# Nanobody substitutions against a Streptomyces Asp23/Gls24 family protein

The target was an Asp23/Gls24 family envelope stress response protein from Streptomyces, possibly a single domain of it. The site spanned two helical stretches and neighbouring loops, mixing small nonpolar residues with charged, mostly acidic ones.

Target sequence: MRGLVGELADVAAGVPGVARLTAVLGSRPVRVEDHDDPPGRHIEVHLAVGPGHHPLQVARAVREAVAEAATTDTPRPVTVAVLITETAARRRTSPVTVMSAPQ

Starting nanobody: QVQLVESGGRLVQTGGSLRLSCAASGDTSSIKSVGWFRQAPGKEREFVAAIRWDGSFSYYADSVAGRFTISRDNAKNTVALQMNSLKPEDTAIYYCAASPRLGAFKYNVYWGQGTQVTVSS

Co-folded model of the target and the binder:
Amino acid sequence: MRGLVGELADVAAGVPGVARLTAVLGSRPVRVEDHDDPPGRHIEVHLAVGPGHHPLQVARAVREAVAEAATTDTPRPVTVAVLITETAARRRTSPVTVMSAPQ
Amino acid sequence: QVQLVESGGRLVQTGGSLRLSCAASGDTSSIKSVGWFRQAPGKEREFVAAIRWDGSFSYYADSVAGRFTISRDNAKNTVALQMNSLKPEDTAIYYCAASPRLGAFKYNVYWGQGTQVTVSS
Repeated sequence: MRGLVGELADVAAGVPGVARLTAVLGSRPVRVEDHDDPPGRHIEVHLAVGPGHHPLQVARAVREAVAEAATTDTPRPVTVAVLITETAARRRTSPVTVMSAPQ
Repeated sequence: QVQLVESGGRLVQTGGSLRLSCAASGDTSSIKSVGWFRQAPGKEREFVAAIRWDGSFSYYADSVAGRFTISRDNAKNTVALQMNSLKPEDTAIYYCAASPRLGAFKYNVYWGQGTQVTVSS
């Protein structure tokens, strides 16, 4: 019964090193935006990285897992932006963004 | 249905090396990634390392980076964890996990029964 956003959230939260998904400025932690002219699917994921994990490794793992999950039910090229809103090494107000290439 | 069997756990001295193996059998066509997790007495299970089933990407917890290497034998349905420079804090039951997702280990994950690694001072 979960929609695509819920499924992608479950995938992202299941990546080792993701402490939690995070909301930014009232936005949901996972957003999907589909376009048809030209076709494309863009996904944004906002998350906190837990202690003992390298933020860029976690972001890459999330990007790949989410892109794979989002590709299986659409012919649209998929891109994923992972926004790291917190890390255990320090508390930041300026998130780190990791972008994917289209699949 | 996928079955995973870990092997290779034993007692070793601090500074030693050990190689764990995880053999997958059954319907392995759905596996996209394999990971190693560990659980020490009184602690939560924690992530150690993961590798894509095709061997193209691997990643590690900070506590083992540079000491442990996860690898896959393309000719076999096995994944190995080479553990070097072992420390007493590496003492744990080590579990292999297989996931239908690239790097996500929360839903529809198959787990092995575990193999004990003990690192003495």

All structures and binding effects here were computed, not measured. Numbering runs sequentially along each chain rather than following an antibody scheme. Each variant was built from and compared with the reference, the best design up to that point, beginning with the starting nanobody.

## Arg101→His

In the Arg101→His variant, predicted recognition of the target was poorer. Arg101, in CDR3, had formed salt bridges with target Glu7 and Glu68 while resting against Val11. Histidine, shorter and mostly uncharged, kept only the Val11 contact, so the lost charge pairing probably explained the decline.

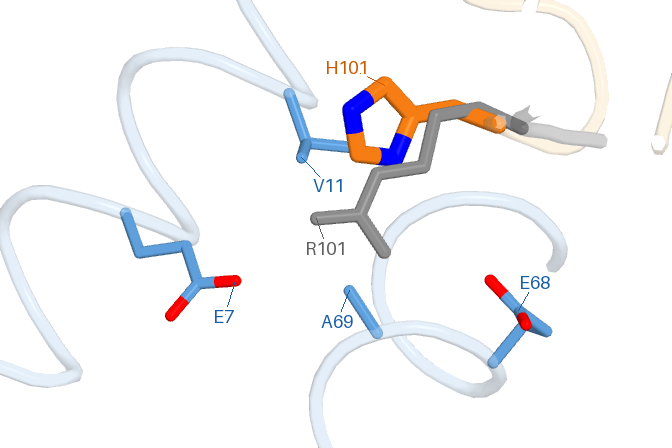
Arg101→His near target Glu7, Val11, Glu68 and Ala69, with the old side chain gray, the new one orange and target residues blue. Here and below, any dashes link polar atoms that lie close in one sampled model; the text counts only contacts that most of the models share.

## Leu102→Arg

The Leu102→Arg variant's modelled binding underperformed the reference. Like leucine, the CDR3 arginine lay against target Glu68, adding a backbone hydrogen bond but no salt bridge. Framework Asp62 also lost its hydrogen bond to the target's His53 backbone. A nearby acid evidently did not guarantee arginine a charge partner.

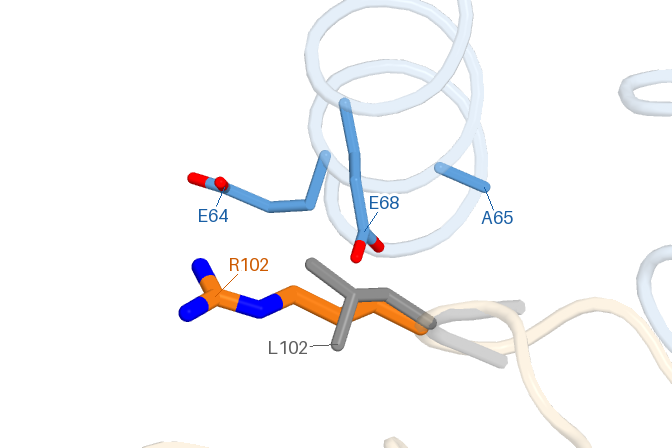
Leu102→Arg beside target Glu64, Ala65 and Glu68.

## Gly103→Ala/Ala104→Ser

Our model suggested that Gly103→Ala/Ala104→Ser enhanced recognition of the target. In CDR3, Gly103 had only grazed target residues Gly14 to Pro16, whereas alanine reached Ala61. Ser104 gave up alanine's contact with Gly14 but stayed against Val11 and hydrogen-bonded to its backbone. Binder Lys106 also gained a salt bridge with Asp10. Neither substitution could be credited alone, and both were carried forward.

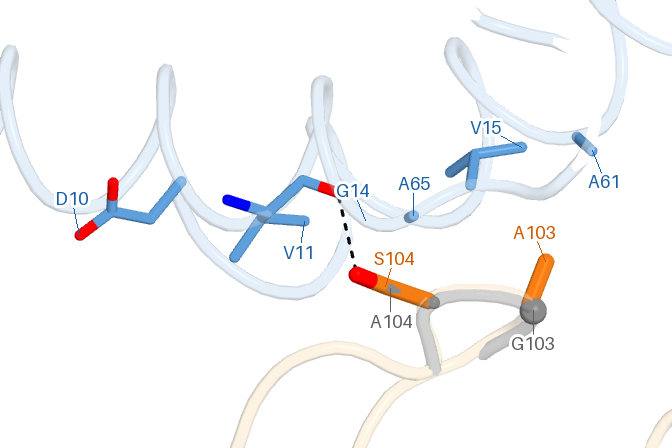
Gly103→Ala/Ala104→Ser among target Asp10, Val11, Gly14, Val15, Ala61 and Ala65.

## Tyr107→Glu

With Tyr107→Glu, predicted affinity rose. The CDR3 tyrosine had leaned on target Asp10, while glutamate formed a salt bridge with Arg2. That pairing apparently outweighed some costs: Glu107 sat near the like-charged Asp10, and binder Arg101 now lay near Arg2 and lost its bridge to Glu68. This variant became the reference.

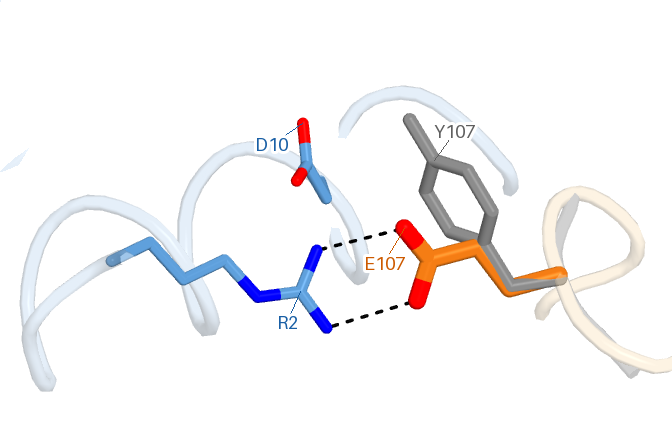
Tyr107→Glu with target Arg2 and Asp10.

## Tyr59→Trp/Leu102→Asn

Tyr59→Trp/Leu102→Asn greatly weakened predicted binding. Tyr59, in CDR2, had covered target Pro16, Gln57 and Ala61, and Leu102 had lain along Glu64 and Glu68. The variant could not be placed reliably on the target, so its contacts were unknown. Crowding by tryptophan or loss of leucine's nonpolar surface might have contributed.

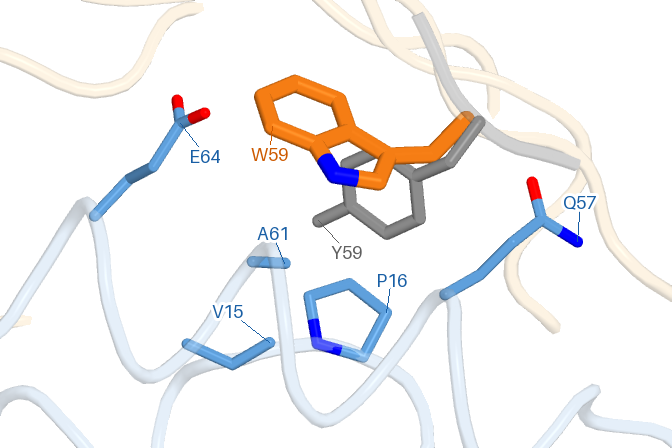
Tyr59→Trp, laid onto the reference pose, near target Val15, Pro16, Gln57, Ala61 and Glu64.

## Ser58→Ala/Ser104→Arg

In the Ser58→Ala/Ser104→Arg variant, computed recognition was far poorer. Ser58, in CDR2, had only brushed target Gln57, while Ser104 had hydrogen-bonded to the Val11 backbone. No dependable binding orientation emerged. Placing a long arginine so close to the helix was a plausible cause, but the two substitutions were not separated.

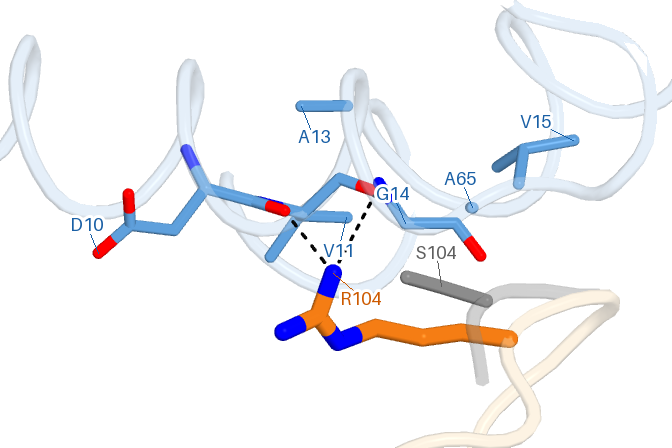
Ser104→Arg among target Asp10, Val11, Ala13, Gly14, Val15 and Ala65.

## Arg101→His with Glu107 present

The Arg101→His variant's predicted binding underperformed the updated reference. Histidine removed the unfavorable closeness to target Arg2, but it forfeited the Glu7 salt bridge and made only glancing contact with Val11 and Glu68. Arginine's reach and charge seemed worth the repulsion.

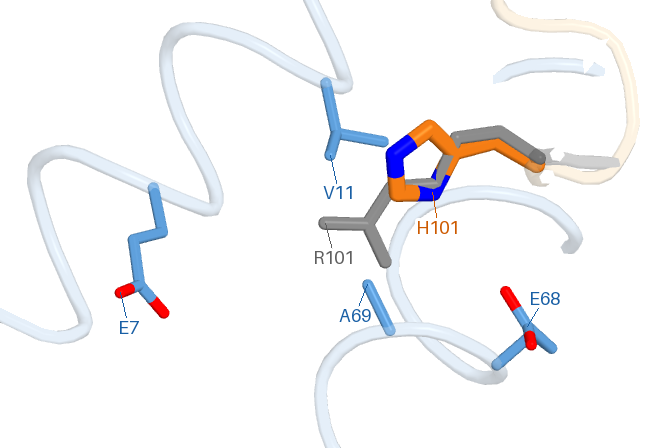
Arg101→His near target Glu7, Val11, Glu68 and Ala69.

## Lys32→Leu/Leu102→Tyr

Our model suggested that Lys32→Leu/Leu102→Tyr severely hindered recognition. Lys32, in CDR1, had formed a salt bridge with target Glu68, which Leu102 also touched. The complex was too uncertain for new contacts to be read. Leucine could not have supplied that charge pairing, although the tyrosine may have shared responsibility.

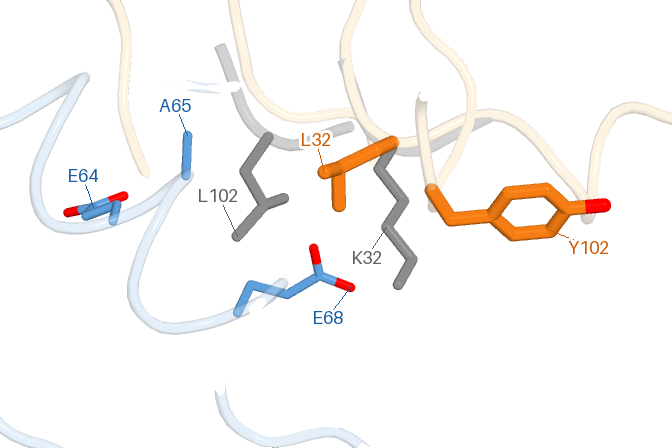
Lys32→Leu/Leu102→Tyr, laid onto the reference pose, beside target Glu64, Ala65 and Glu68.

## Ala103→Phe

With Ala103→Phe, expected affinity rose. Alanine had touched target Ala61, and the ring extended that contact to Glu64. The small Ala61 side chain probably left room for a broad nonpolar group. Binder Tyr59 stopped packing against Pro16, and framework Tyr60 lost its backbone hydrogen bond to Gln57, but the variant became the reference.

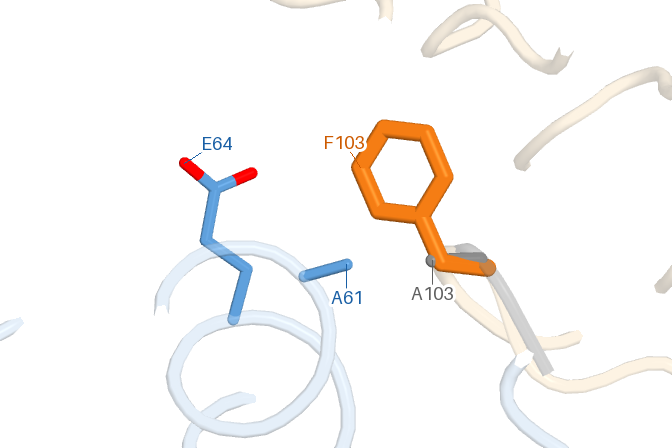
Ala103→Phe with target Ala61 and Glu64.

## Tyr59→Phe

Tyr59→Phe had essentially no effect on predicted binding. Removing the hydroxyl cost a hydrogen bond to the target's Pro16 backbone, but the ring settled against Pro16 and still covered Gln57 and Ala61. Nonpolar contact seemed an adequate replacement, and the reference kept tyrosine.

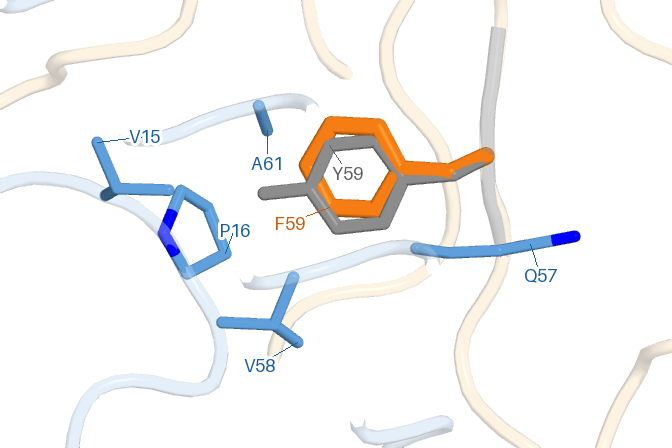
Tyr59→Phe among target Val15, Pro16, Gln57, Val58 and Ala61.

## Phe103→Ile

In the Phe103→Ile variant, modelled recognition was poorer. Isoleucine touched target Ala61 but no longer reached Glu64. Neighbouring contacts shifted too, with binder Leu102 moving from Glu64 to Ala65 and framework Phe37 leaving Pro16. The shorter, branched side chain apparently covered this surface less well than a flat ring.

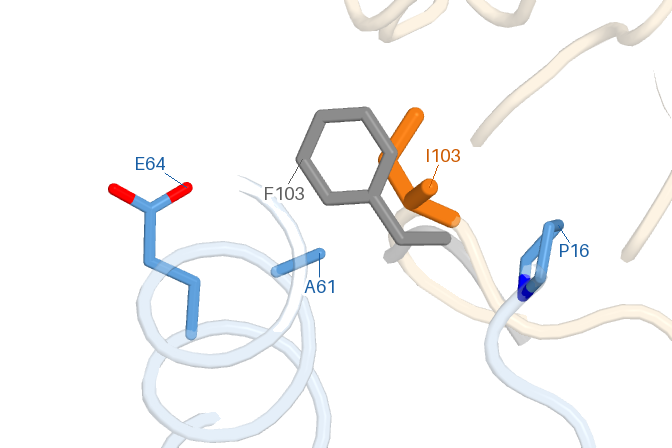
Phe103→Ile near target Pro16, Ala61 and Glu64.

## Leu102→Pro

The Leu102→Pro variant's predicted binding paralleled the reference. Proline preserved the contacts with target Glu64 and Glu68, and binder Arg101 regained its salt bridge to Glu68. The loop seemed to accept a compact, rigid residue here, but without a clear gain, leucine stayed.

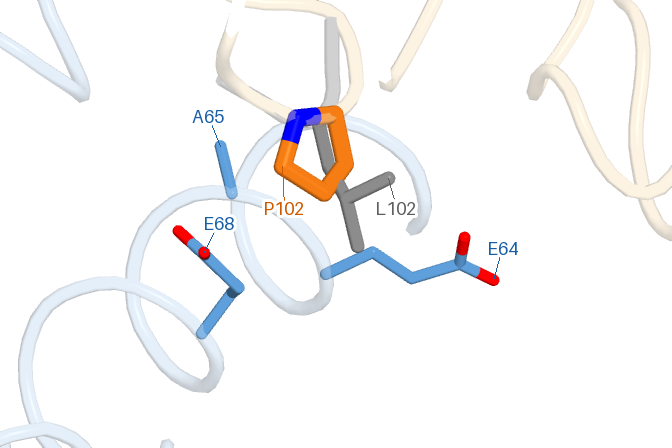
Leu102→Pro beside target Glu64, Ala65 and Glu68.

## Phe57→Arg

Our model suggested that Phe57→Arg left recognition about the same. The CDR2 phenylalanine had rested on target Arg60 and Ala61. Arginine formed a salt bridge with Glu64 but sat near the positive Arg60, and binder Phe103 lost contact with Glu64. These effects may have cancelled, and the substitution was not kept.

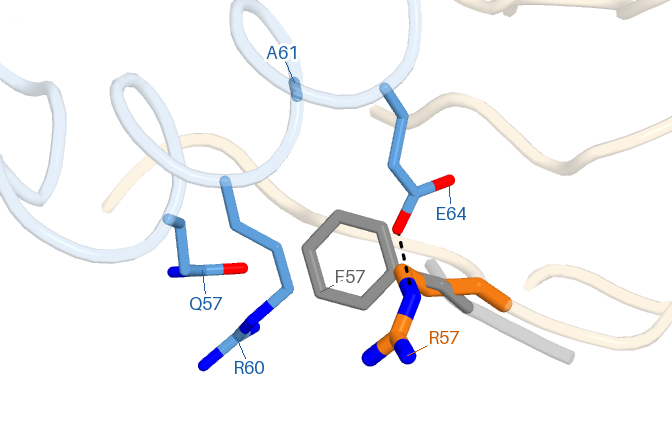
Phe57→Arg among target Gln57, Arg60, Ala61 and Glu64.

## Phe105→Trp

With Phe105→Trp, computed affinity fell. Both CDR3 residues packed against target Pro16 and made a backbone-to-backbone hydrogen bond with Gly14. The variant even gained contacts elsewhere, including binder Lys106 against Gly14, so the contacts did not explain the decline.

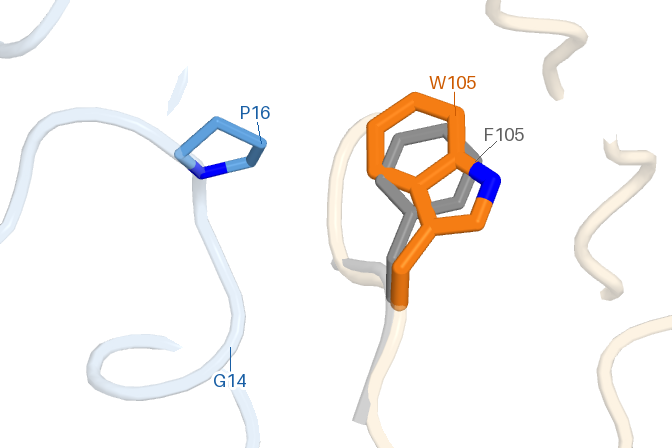
Phe105→Trp with target Gly14 and Pro16.

## Tyr59→Ile

Tyr59→Ile had no appreciable effect on predicted binding. Isoleucine stayed against target Gln57 and Ala61 without the hydrogen bond to Pro16. Binder Tyr60 regained its bond to Gln57, while Phe37, Phe57 and Phe103 lost some packing. A ring thus appeared dispensable at position 59, though the reference was unchanged.

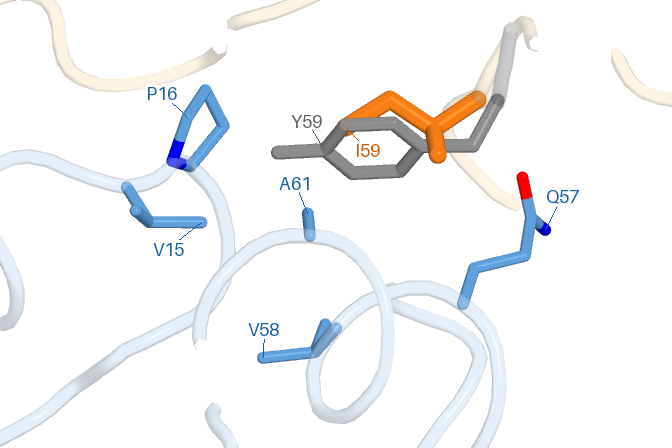
Tyr59→Ile among target Val15, Pro16, Gln57, Val58 and Ala61.

## Phe57→Met/Arg101→Tyr

In the Phe57→Met/Arg101→Tyr variant, predicted recognition was poorer. Methionine stayed against target Arg60 and traded Ala61 for Glu64. Tyrosine touched Val11 but could not form the Glu7 salt bridge. That loss echoed the histidine variants, although a contribution from methionine could not be excluded.

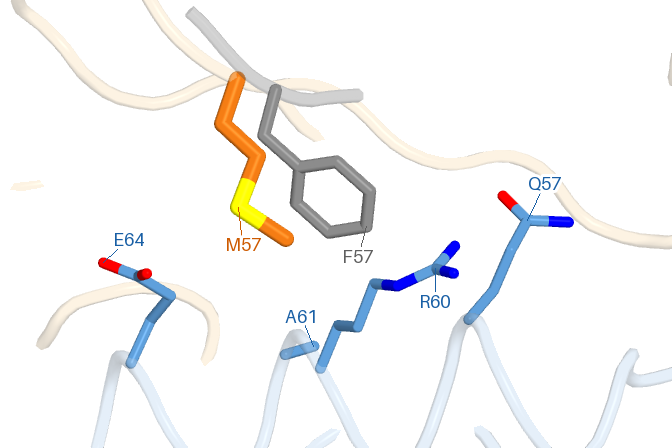
Phe57→Met among target Gln57, Arg60, Ala61 and Glu64.

## Leu102→Tyr/Ser104→Arg

The Leu102→Tyr/Ser104→Arg variant's modelled binding underperformed the reference. Tyr102 kept the contacts with target Glu64 and Glu68 and added a backbone hydrogen bond to Glu68. Arg104 stayed against Val11 and hydrogen-bonded to the Asp10 and Val11 backbone. However, binder Arg101 lost both Glu7 and Val11, and Phe37 left Pro16, suggesting that the added bulk disturbed useful contacts.

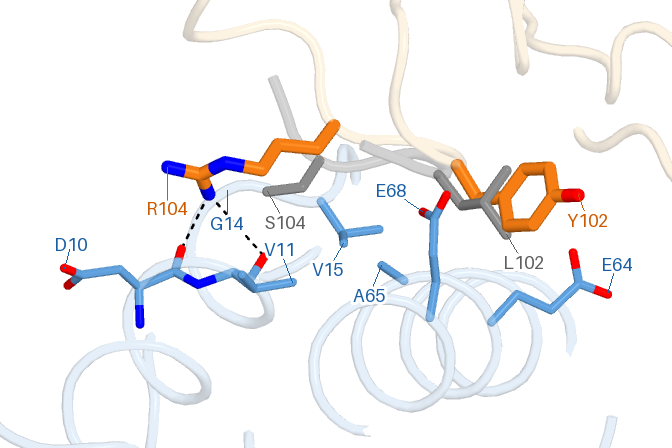
Leu102→Tyr/Ser104→Arg among target Asp10, Val11, Gly14, Val15, Glu64, Ala65 and Glu68.

## The resulting design

The best design overall carried Gly103→Phe/Ala104→Ser/Tyr107→Glu, all in CDR3. Its interface was modelled with confidence, and its predicted binding was far better than that of the starting nanobody.

Final sequence: QVQLVESGGRLVQTGGSLRLSCAASGDTSSIKSVGWFRQAPGKEREFVAAIRWDGSFSYYADSVAGRFTISRDNAKNTVALQMNSLKPEDTAIYYCAASPRLFSFKENVYWGQGTQVTVSS

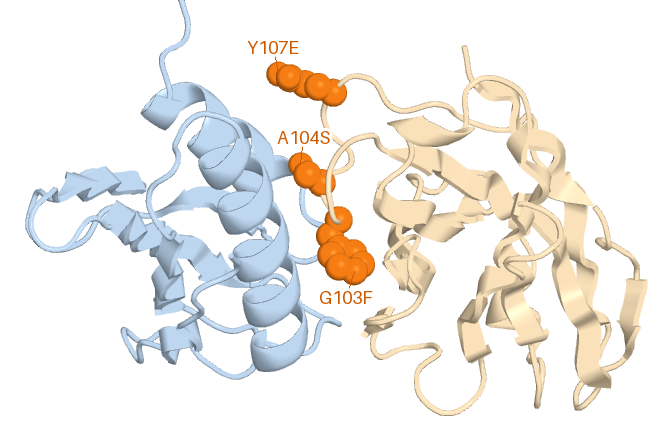
The whole final complex, with the target pale blue, the binder pale orange and side chains that differ from the start as orange spheres.

## What the target wants from a binder

The predictions favored charged side chains that actually reached their partners. Binder Arg101 paired with target Glu7, and Glu107 with Arg2. Lys32, Arg52 and Lys106 met target Glu68, Glu64 and Asp10 respectively, although none was tested alone.

Nonpolar contact centred on target Ala61 and Pro16. Phenylalanine was preferred at binder position 103 over alanine or isoleucine, and at 105 over tryptophan. Serine at 104 offered a small hydrogen-bond donor to the Val11 backbone. Framework Phe37 and Phe47 lay against Pro16, and Asp62 held the target's Gly52 to His54 loop, but these were never varied. There was latitude at position 59 (tyrosine, phenylalanine or isoleucine), 102 (leucine or proline) and 57 (phenylalanine or arginine).

The predictions argued against giving up Arg101 or placing arginine at 102. Lys32→Leu, Tyr59→Trp, Ser104→Arg and asparagine or tyrosine at 102 also called for caution, though they were tested only in paired substitutions. Extra contacts were not enough in themselves, especially when they came at the expense of the Glu7 salt bridge.